# Tuning a minibinder against ferrous iron transport protein A

The target, bacterial ferrous iron transport protein A: MSRYRYFPLISAPPERKLRIVEVLGGHGLRKRLFDLGFHKGDEIILDARGLLRGPILVRSVSSDTVVAIGRGIAQKIMVEIISDEE

The starting binder, a 92-residue miniprotein: EITYEYYEVEFKDGNLYAVFILIEGDKVAKIYIYKDKDGNISSKIITSNGWELIEEVVDKDDNTLTEEFIDDDGKKVAILFEFEYDLKERLQ

A model of the two together, with the target as the first chain:
Amino acid sequence: MSRYRYFPLISAPPERKLRIVEVLGGHGLRKRLFDLGFHKGDEIILDARGLLRGPILVRSVSSDTVVAIGRGIAQKIMVEIISDEE
Amino acid sequence: EITYEYYEVEFKDGNLYAVFILIEGDKVAKIYIYKDKDGNISSKIITSNGWELIEEVVDKDDNTLTEEFIDDDGKKVAILFEFEYDLKERLQ
Repeated sequence: MSRYRYFPLISAPPERKLRIVEVLGGHGLRKRLFDLGFHKGDEIILDARGLLRGPILVRSVSSDTVVAIGRGIAQKIMVEIISDEE
Repeated sequence: EITYEYYEVEFKDGNLYAVFILIEGDKVAKIYIYKDKDGNISSKIITSNGWELIEEVVDKDDNTLTEEFIDDDGKKVAILFEFEYDLKERLQ
């Protein structure tokens, strides 16, 4: 039904600026992400260094906070590429 | 620049589930994460230099663990990890 307007963070290209569109987890997960500065509308960048195995490394553009996010959680964070040049 | 190493360890005698090693220059934090068969999560944290644990949250409703650290310069880094009760669920 939905078009590919957004996709899970685990599938996002590294070193690209992304915007969090939606977090699909329960209240606890959304609260933890919110407290870390990772909520709907926030801009983040996925670091290439942790992409193939294990958690992924993500940095908030606005807060400069770095979070190592487990792969299960990364599938619940829906993002879009912030592309003015695409 | 913050880097990390992550080791997902299959369960054995000690219920060790995962080890995180966070590195920024000469600062190291080792986070040993345990999960028993009832789903109880615990951690042991060993820091070497310059990093201080400021918050740890275990959320059983979402099966998550958050560890937050701050260094001498006020920089923050965190892990946010979801524990699966059974690793097979990731393959199905």

The site centered on the target strand running from D64 to I69. On one side lay a helical stretch bearing L29, R32, L33 and L36, and on the other lay L57 and the loop around P55. A further target helix began at R71. In the starting complex, binder A78 and L80 formed backbone hydrogen bonds with target V66, A68 and G70, joining the two proteins strand to strand.

Every structure and binding outcome described here was computed, and none was measured. Each step was compared with the parent sequence, meaning the best design up to that point.

## The pairing strand and the loop at position 62

The first step combined D62N, K76Q and A78S. Binder D62 had hydrogen-bonded to the backbone of target G28 and L29, K76 had grazed target T65 and V66, and A78 had rested against target V67. Carrying these mutations, the modelled complex appeared far less stable than that of the parent sequence. The variant could not be placed reliably, so its contacts were unknown. Losing an acid at the start of a target helix, or putting a hydroxyl beside a valine, could each have been costly.

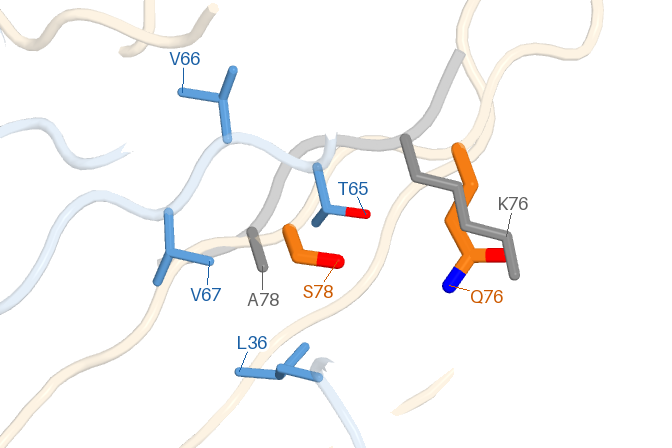
A78S and K76Q near target L36, T65, V66 and V67, with the variant laid onto the earlier design's pose, old side chains in gray, new ones in orange and target residues in blue. These views use one predicted model apiece and draw its polar contacts as dashes; some don't hold up in repeat predictions, and the text doesn't count them.

Next came E82Y and R90Q. Binder E82 had touched target I73 and formed a salt bridge with target K76, while R90 had no lasting contact. The result was likely a poorer binder than the parent sequence. Its position on the target was again uncertain, leaving only the guess that tyrosine was too bulky at 82.

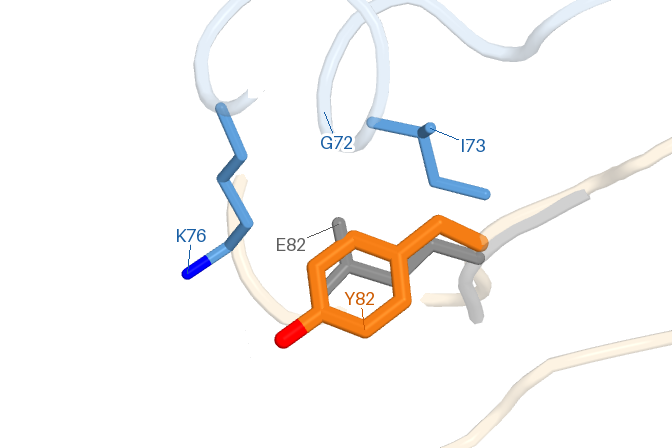
E82Y near target G72, I73 and K76.

D62E and I79L changed the aspartate beside target G28 and L29 and the isoleucine against target A68. The sequence containing them was predicted to bind more tightly and became the parent sequence. L79 kept the A68 contact, while E62 hydrogen-bonded to the backbone of target G26 and L29. Elsewhere, binder E8 gained a salt bridge to target R53, and T3 and F81 lost contacts. The first turn of a helix exposes backbone NH groups that suit a carboxylate, and the longer glutamate may have reached them more easily.

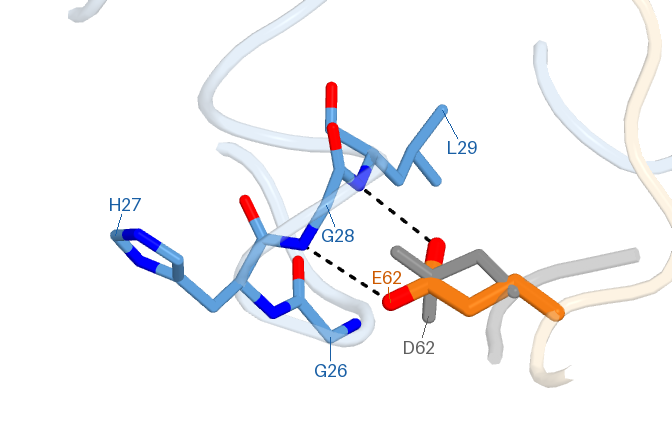
D62E beside target G26, H27, G28 and L29.

## The N-terminal strand and the middle of the interface

The following step made Y4K, E5L and Y85E. Binder Y4 had lain against target P55 and L57 with hydrogen bonds to nearby backbone, E5 had made no regular contact, and Y85 had met target G72 and Q75. This variant was classed as affinity-enhancing in the predictions, and all three mutations were carried forward. The pose shifted: L5 took over P55 and L57, binder Y7 replaced Y6 at target G54 and P55, and T3 replaced I2 at target V66. K4 only brushed L57, and E85 lost contact. Leucine probably suited that nonpolar patch, letting the strand present different residues to the target.

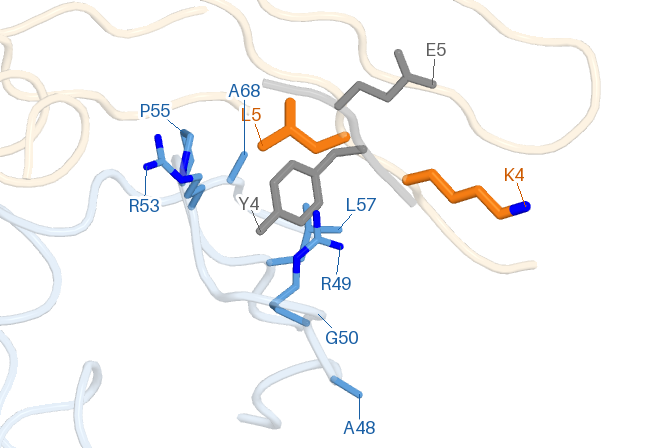
Y4K and E5L near target R53, P55, L57 and A68.

T64Q, L80F and R90E followed. Binder T64 had hydrogen-bonded to target R32, L80 had nestled among target L29, L33 and I73, and R90 had skimmed target R53. As a result of these mutations, predicted affinity was lost. Q64 kept its hydrogen bond and E90 gained a salt bridge to R53, but F80 left I73 for target R32, L36 and V67, and binder E62 lost its bonds to target G28 and L29. The ring may have fitted the leucine's pocket poorly and disturbed the neighboring loop.

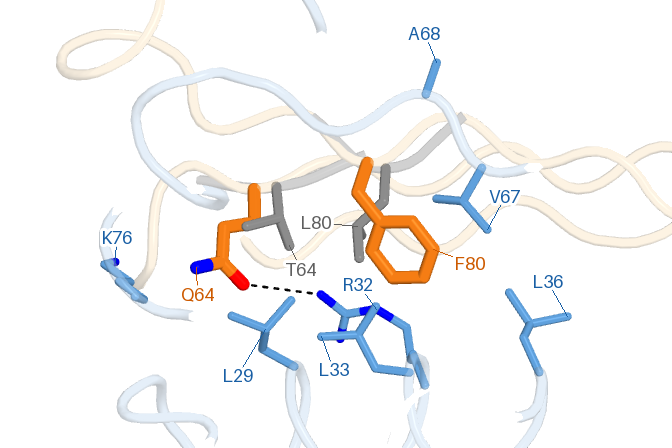
L80F and T64Q near target L29, R32, L33, L36 and V67.

Then came F20W, L22M and D86A. Binder F20 had leaned on target P55, L22 had been marginally in reach of target A68, and D86 had touched target G70 while hydrogen-bonding to the G72 backbone. By the model's reckoning, this variant was a much weaker binder than the parent sequence. W20 and M22 kept similar contacts, but A86 made none. Alanine cannot accept a side-chain hydrogen bond at the start of the target helix, a plausible cause, although tryptophan's bulk may also have mattered.

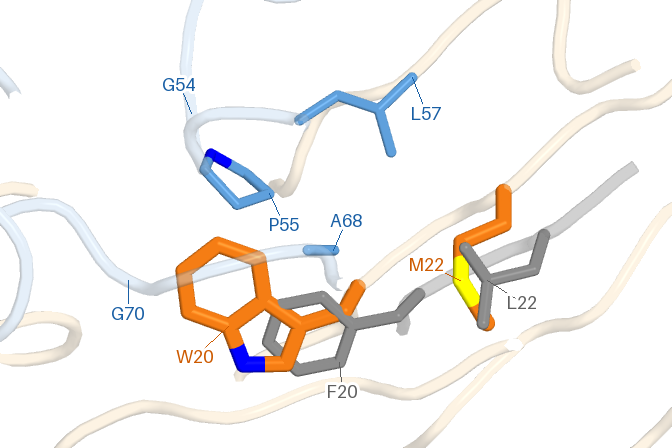
F20W and L22M near target G54, P55, L57 and A68.

A78G, L80M and E89R were tried together. Binder A78 had contacted target L36 and V67, L80 had filled its nonpolar pocket, and E89 had lain along target R71. With these mutations, the computed complex appeared much less stable. G78 kept the backbone pairing but lost its side-chain contacts, M80 traded target L29 for R32 and L36, and R89 remained against R71. A cavity at 78, a more flexible strand and two adjacent arginines were all possible penalties.

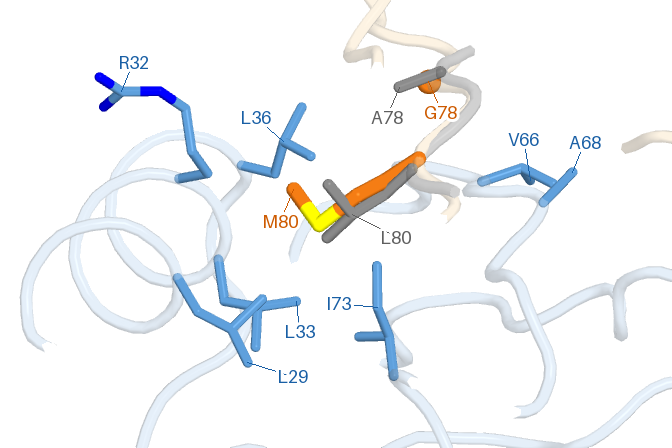
L80M and A78G near target L29, R32, L33, L36 and I73.

A78Y and L80I revisited the alanine beside target L36 and V67 and the leucine beside target L29, L33 and I73. The pair likely made a far poorer binder than the parent sequence. The backbone bonds survived and Y78 reached target T65, but I80 lost target L29. Binder E62 also lost its bond to L29, and binder E68 lost target L36. Intact strand pairing was apparently not enough when the side chains above it changed shape.

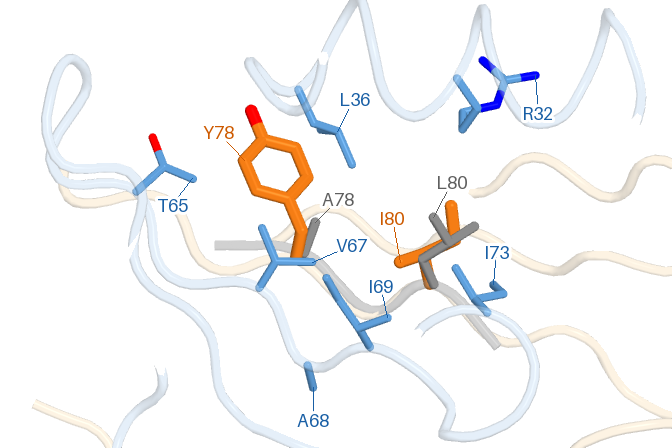
L80I and A78Y near target R32, L36, T65, V67, I69 and I73.

## The loops and strands at the rim

K4R and E62R came next. Binder K4 had only brushed target L57, whereas E62 had bonded to the backbone of target G28 and L29 and formed a salt bridge with target R32. The sequence containing both arginines was predicted to bind more loosely. R4 behaved like the lysine, but R62 retained just a glancing contact with L29. The charge reversal was the likelier cause, since arginine cannot accept those hydrogen bonds and would repel R32.

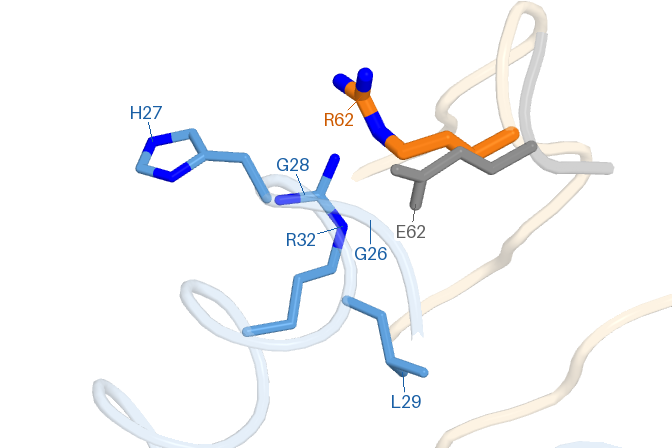
E62R near target G26, G28, L29 and R32.

K4Y and D72E restored the original tyrosine in place of the lysine near target L57 and lengthened an aspartate with no lasting target contact. The predictions marked this variant as affinity-lowering. Y4 regained target P55 and L57, including a backbone hydrogen bond, and binder I2 displaced T3 at target V66. E72 stayed clear of the target. These contacts did not explain the decline, though their partial return to the starting arrangement hinted at competing placements of the strand.

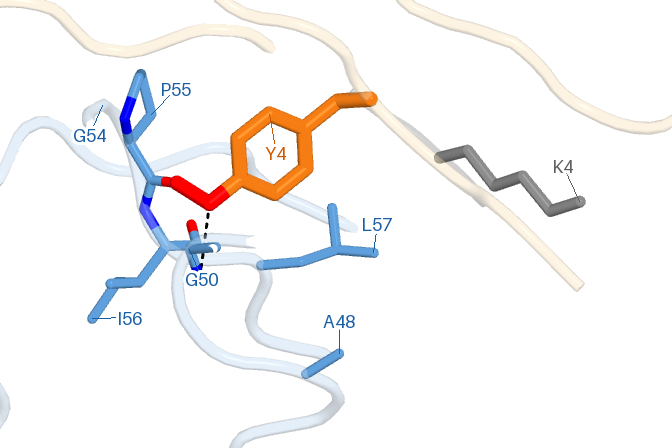
K4Y near target G54, P55, I56 and L57.

The next step paired V77F with D86H. Binder V77 had sat against target V66, and D86 had bonded to the backbone of target G72. With these mutations, a great deal of predicted affinity was lost. F77 reached target A68 as well as V66, while binder T3 lost V66 and H86 made no sustained contact. Crowding by the ring was possible, but the echo of D86A suggested that the aspartate mattered.

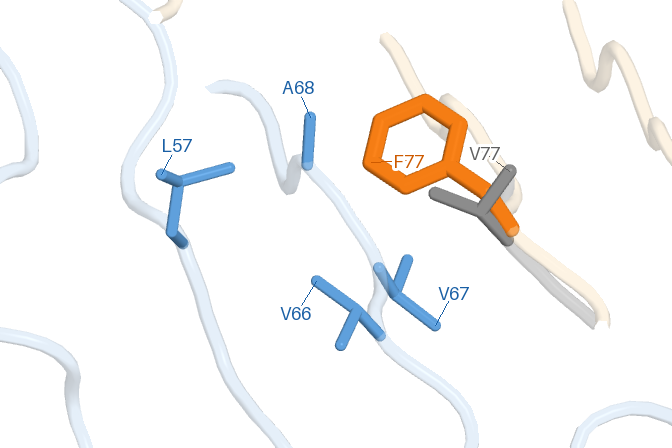
V77F near target L57, V66, V67 and A68.

T3V and E68V changed a binder threonine touching target V66 and a binder glutamate touching target L36. The model rated this variant a stronger binder, and it became the parent sequence. Both valines kept those same partners. The gain probably came from a better chemical match, since nonpolar side chains now covered nonpolar target residues without the cost of stripping water from a hydroxyl or carboxylate.

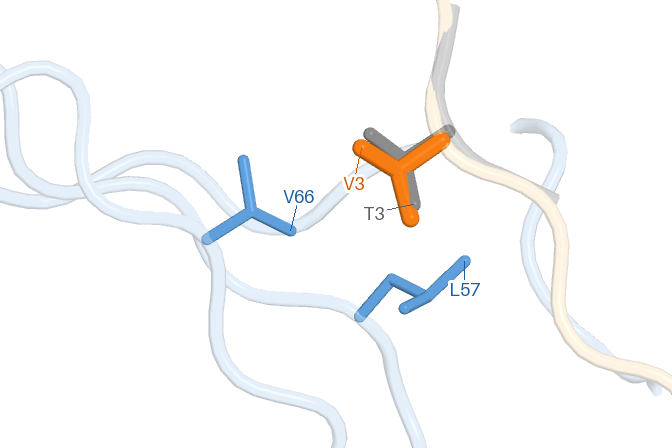
T3V near target L57 and V66.

V3F and K75E then altered the valine against target V66 and a binder lysine that had formed a salt bridge with target D64. Carrying these, the modelled complex appeared far less stable than that of the parent sequence. F3 added a contact with target L57, but E75 put a negative charge close to D64. Exchanging attraction for repulsion was the most evident explanation, though the larger ring could have contributed.

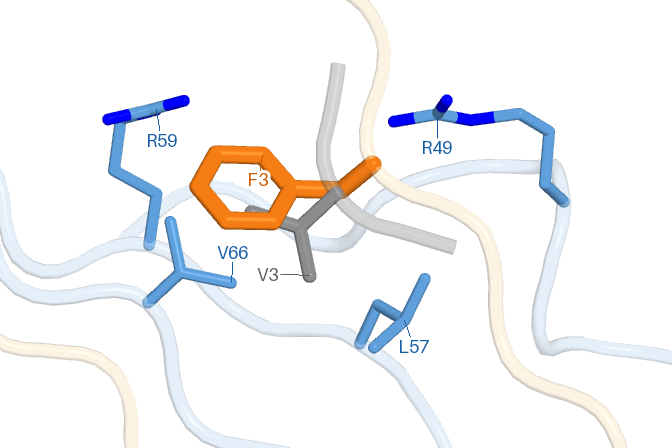
V3F near target R49, L57, R59 and V66.

## The binder helix and the target's P55 loop

F81L, E82A and R90I came together. Binder F81 had only skirted target P55, G70 and I73, E82 had touched target I73 and paired with target K76, and R90 had lain loosely by target R53. This was likely a better binder, and it replaced the parent sequence. L81 remained peripheral, A82 settled against target G72, and I90 met target G54. The salt bridge was thus dispensable in this combination. Compact nonpolar residues may have approached these glycines more closely, and removing R90 may have eased repulsion from R53.

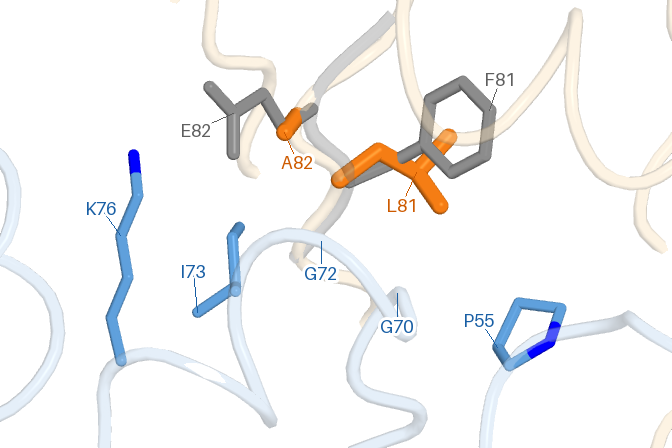
E82A and F81L near target P55, G70, G72, I73 and K76.

V3R, L5Y and E62S changed three contact residues. Binder V3 had covered target V66, L5 had covered target P55 and L57, and E62 had bonded to the backbone of target H27, G28 and L29. The resulting sequence was expected to bind far more loosely. R3 stayed at V66, and Y5 added target L51 and a hydrogen bond to P55, but S62 lost the backbone bonds. Serine was probably too short and lacked the useful charge, while arginine was a poor chemical match for valine.

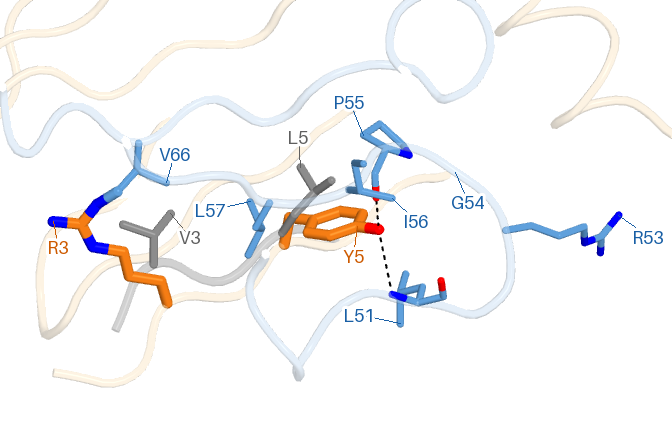
L5Y and V3R near target L51, P55, L57 and V66.

F20L and E89A shortened the binder side chains resting against target P55 and R71, respectively. This variant was predicted to be affinity-lowering. L20 hardly reached P55, and A89 lost R71. Binder L81 picked up P55, while A82 lost target G72. Both replacements seemed too small to cover the surface their predecessors had.

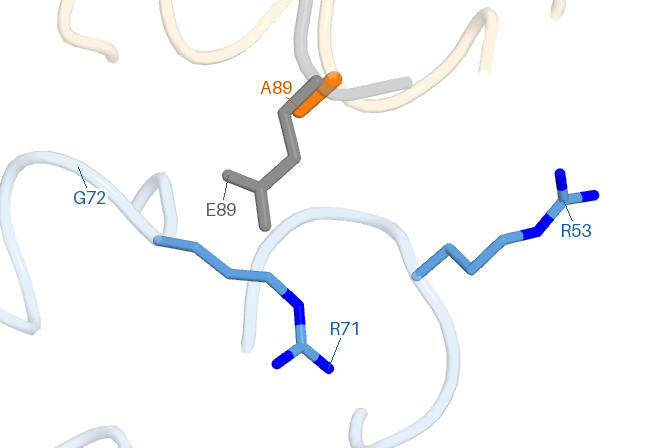
E89A near target R53, R71 and G72.

Y7E and K75R followed. Binder Y7 had spread across target L52, G54 and P55 and hydrogen-bonded to the G54 backbone, while K75 now had only faint contact with target D64 and V66. Predicted affinity fell as a result. R75 formed a salt bridge with D64, but E7 made only fleeting contact with the loop. The ion pair apparently could not repay the loss of a flat ring against glycine and proline.

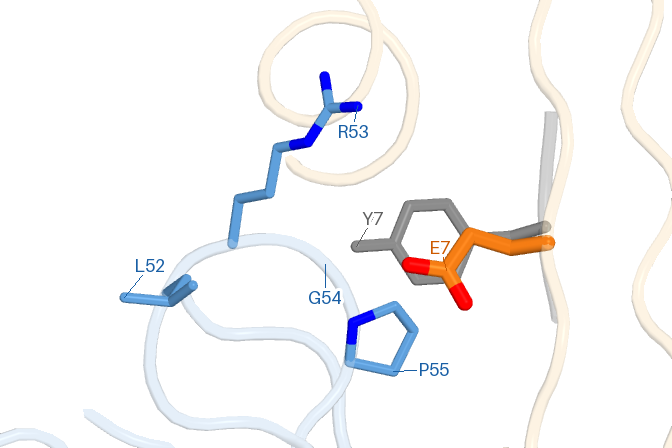
Y7E near target L52, R53, G54 and P55.

D61E and E89L changed a binder aspartate with no regular target contact and the glutamate alongside target R71. By the model's reckoning, this variant was about as good a binder as the parent sequence, which was retained. E61 stayed out of contact, and L89 touched both target R53 and R71. Leucine may have covered the nonpolar stems of these arginines well enough to stand in for the acid.

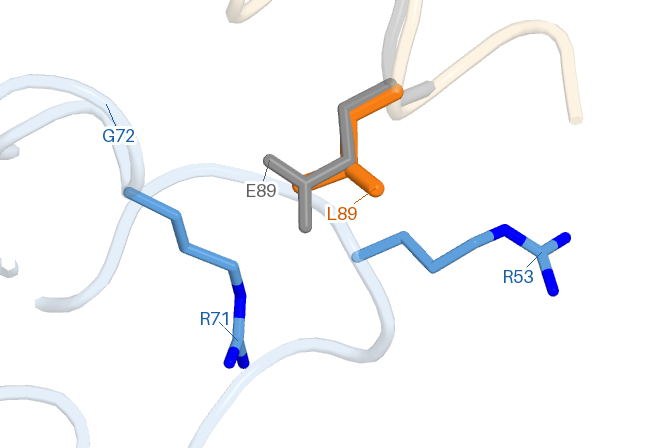
E89L near target R53, R71 and G72.

## What the target wants from a binder

The best design carried T3V, Y4K, E5L, D62E, E68V, I79L, F81L, E82A, Y85E and R90I. It was predicted to bind far better than the starting binder, with a confidently modelled interface in which E85 contacted target G72 and hydrogen-bonded to target Q75.

Its sequence: EIVKLYYEVEFKDGNLYAVFILIEGDKVAKIYIYKDKDGNISSKIITSNGWELIEEVVDKDENTLTEVFIDDDGKKVALLLAFEEDLKEILQ

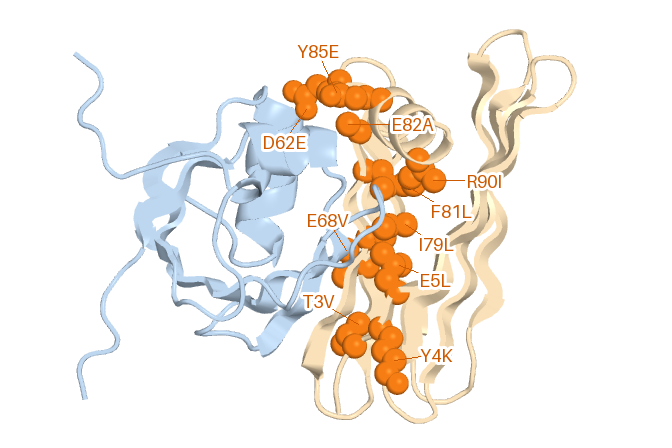
The whole final complex, with the target in pale blue, the binder in pale orange and side chains that differ from the start as orange spheres.

Because every step changed several residues, these preferences remain inferences. At the center, the predictions favored a binder strand paired with target V66, A68 and G70, with alanine at 78 and leucine at 80 fitting the adjoining nonpolar surface. On either side they favored acids at the starts of the target helices: binder E62 at target H27 to L29, and binder D86 at target R71 and G72.

Around that core, the predictions favored modest nonpolar side chains: binder V3 on target V66, L5 on target P55 and L57, V68 on target L36, and A82 and I90 against target glycines. Binder Y7 and F20 supplied rings for the P55 loop, and position 89 seemed to need glutamate or leucine against target R71.

The predictions argued against reshaping binder positions 78 and 80, removing the acids at 62 and 86, enlarging 3, 77 or 82, and placing like charges near target R32, D64 or R71. Extra contacts and new salt bridges often appeared in variants predicted to bind less well, so they were a poorer guide than the fit and chemistry of each side chain.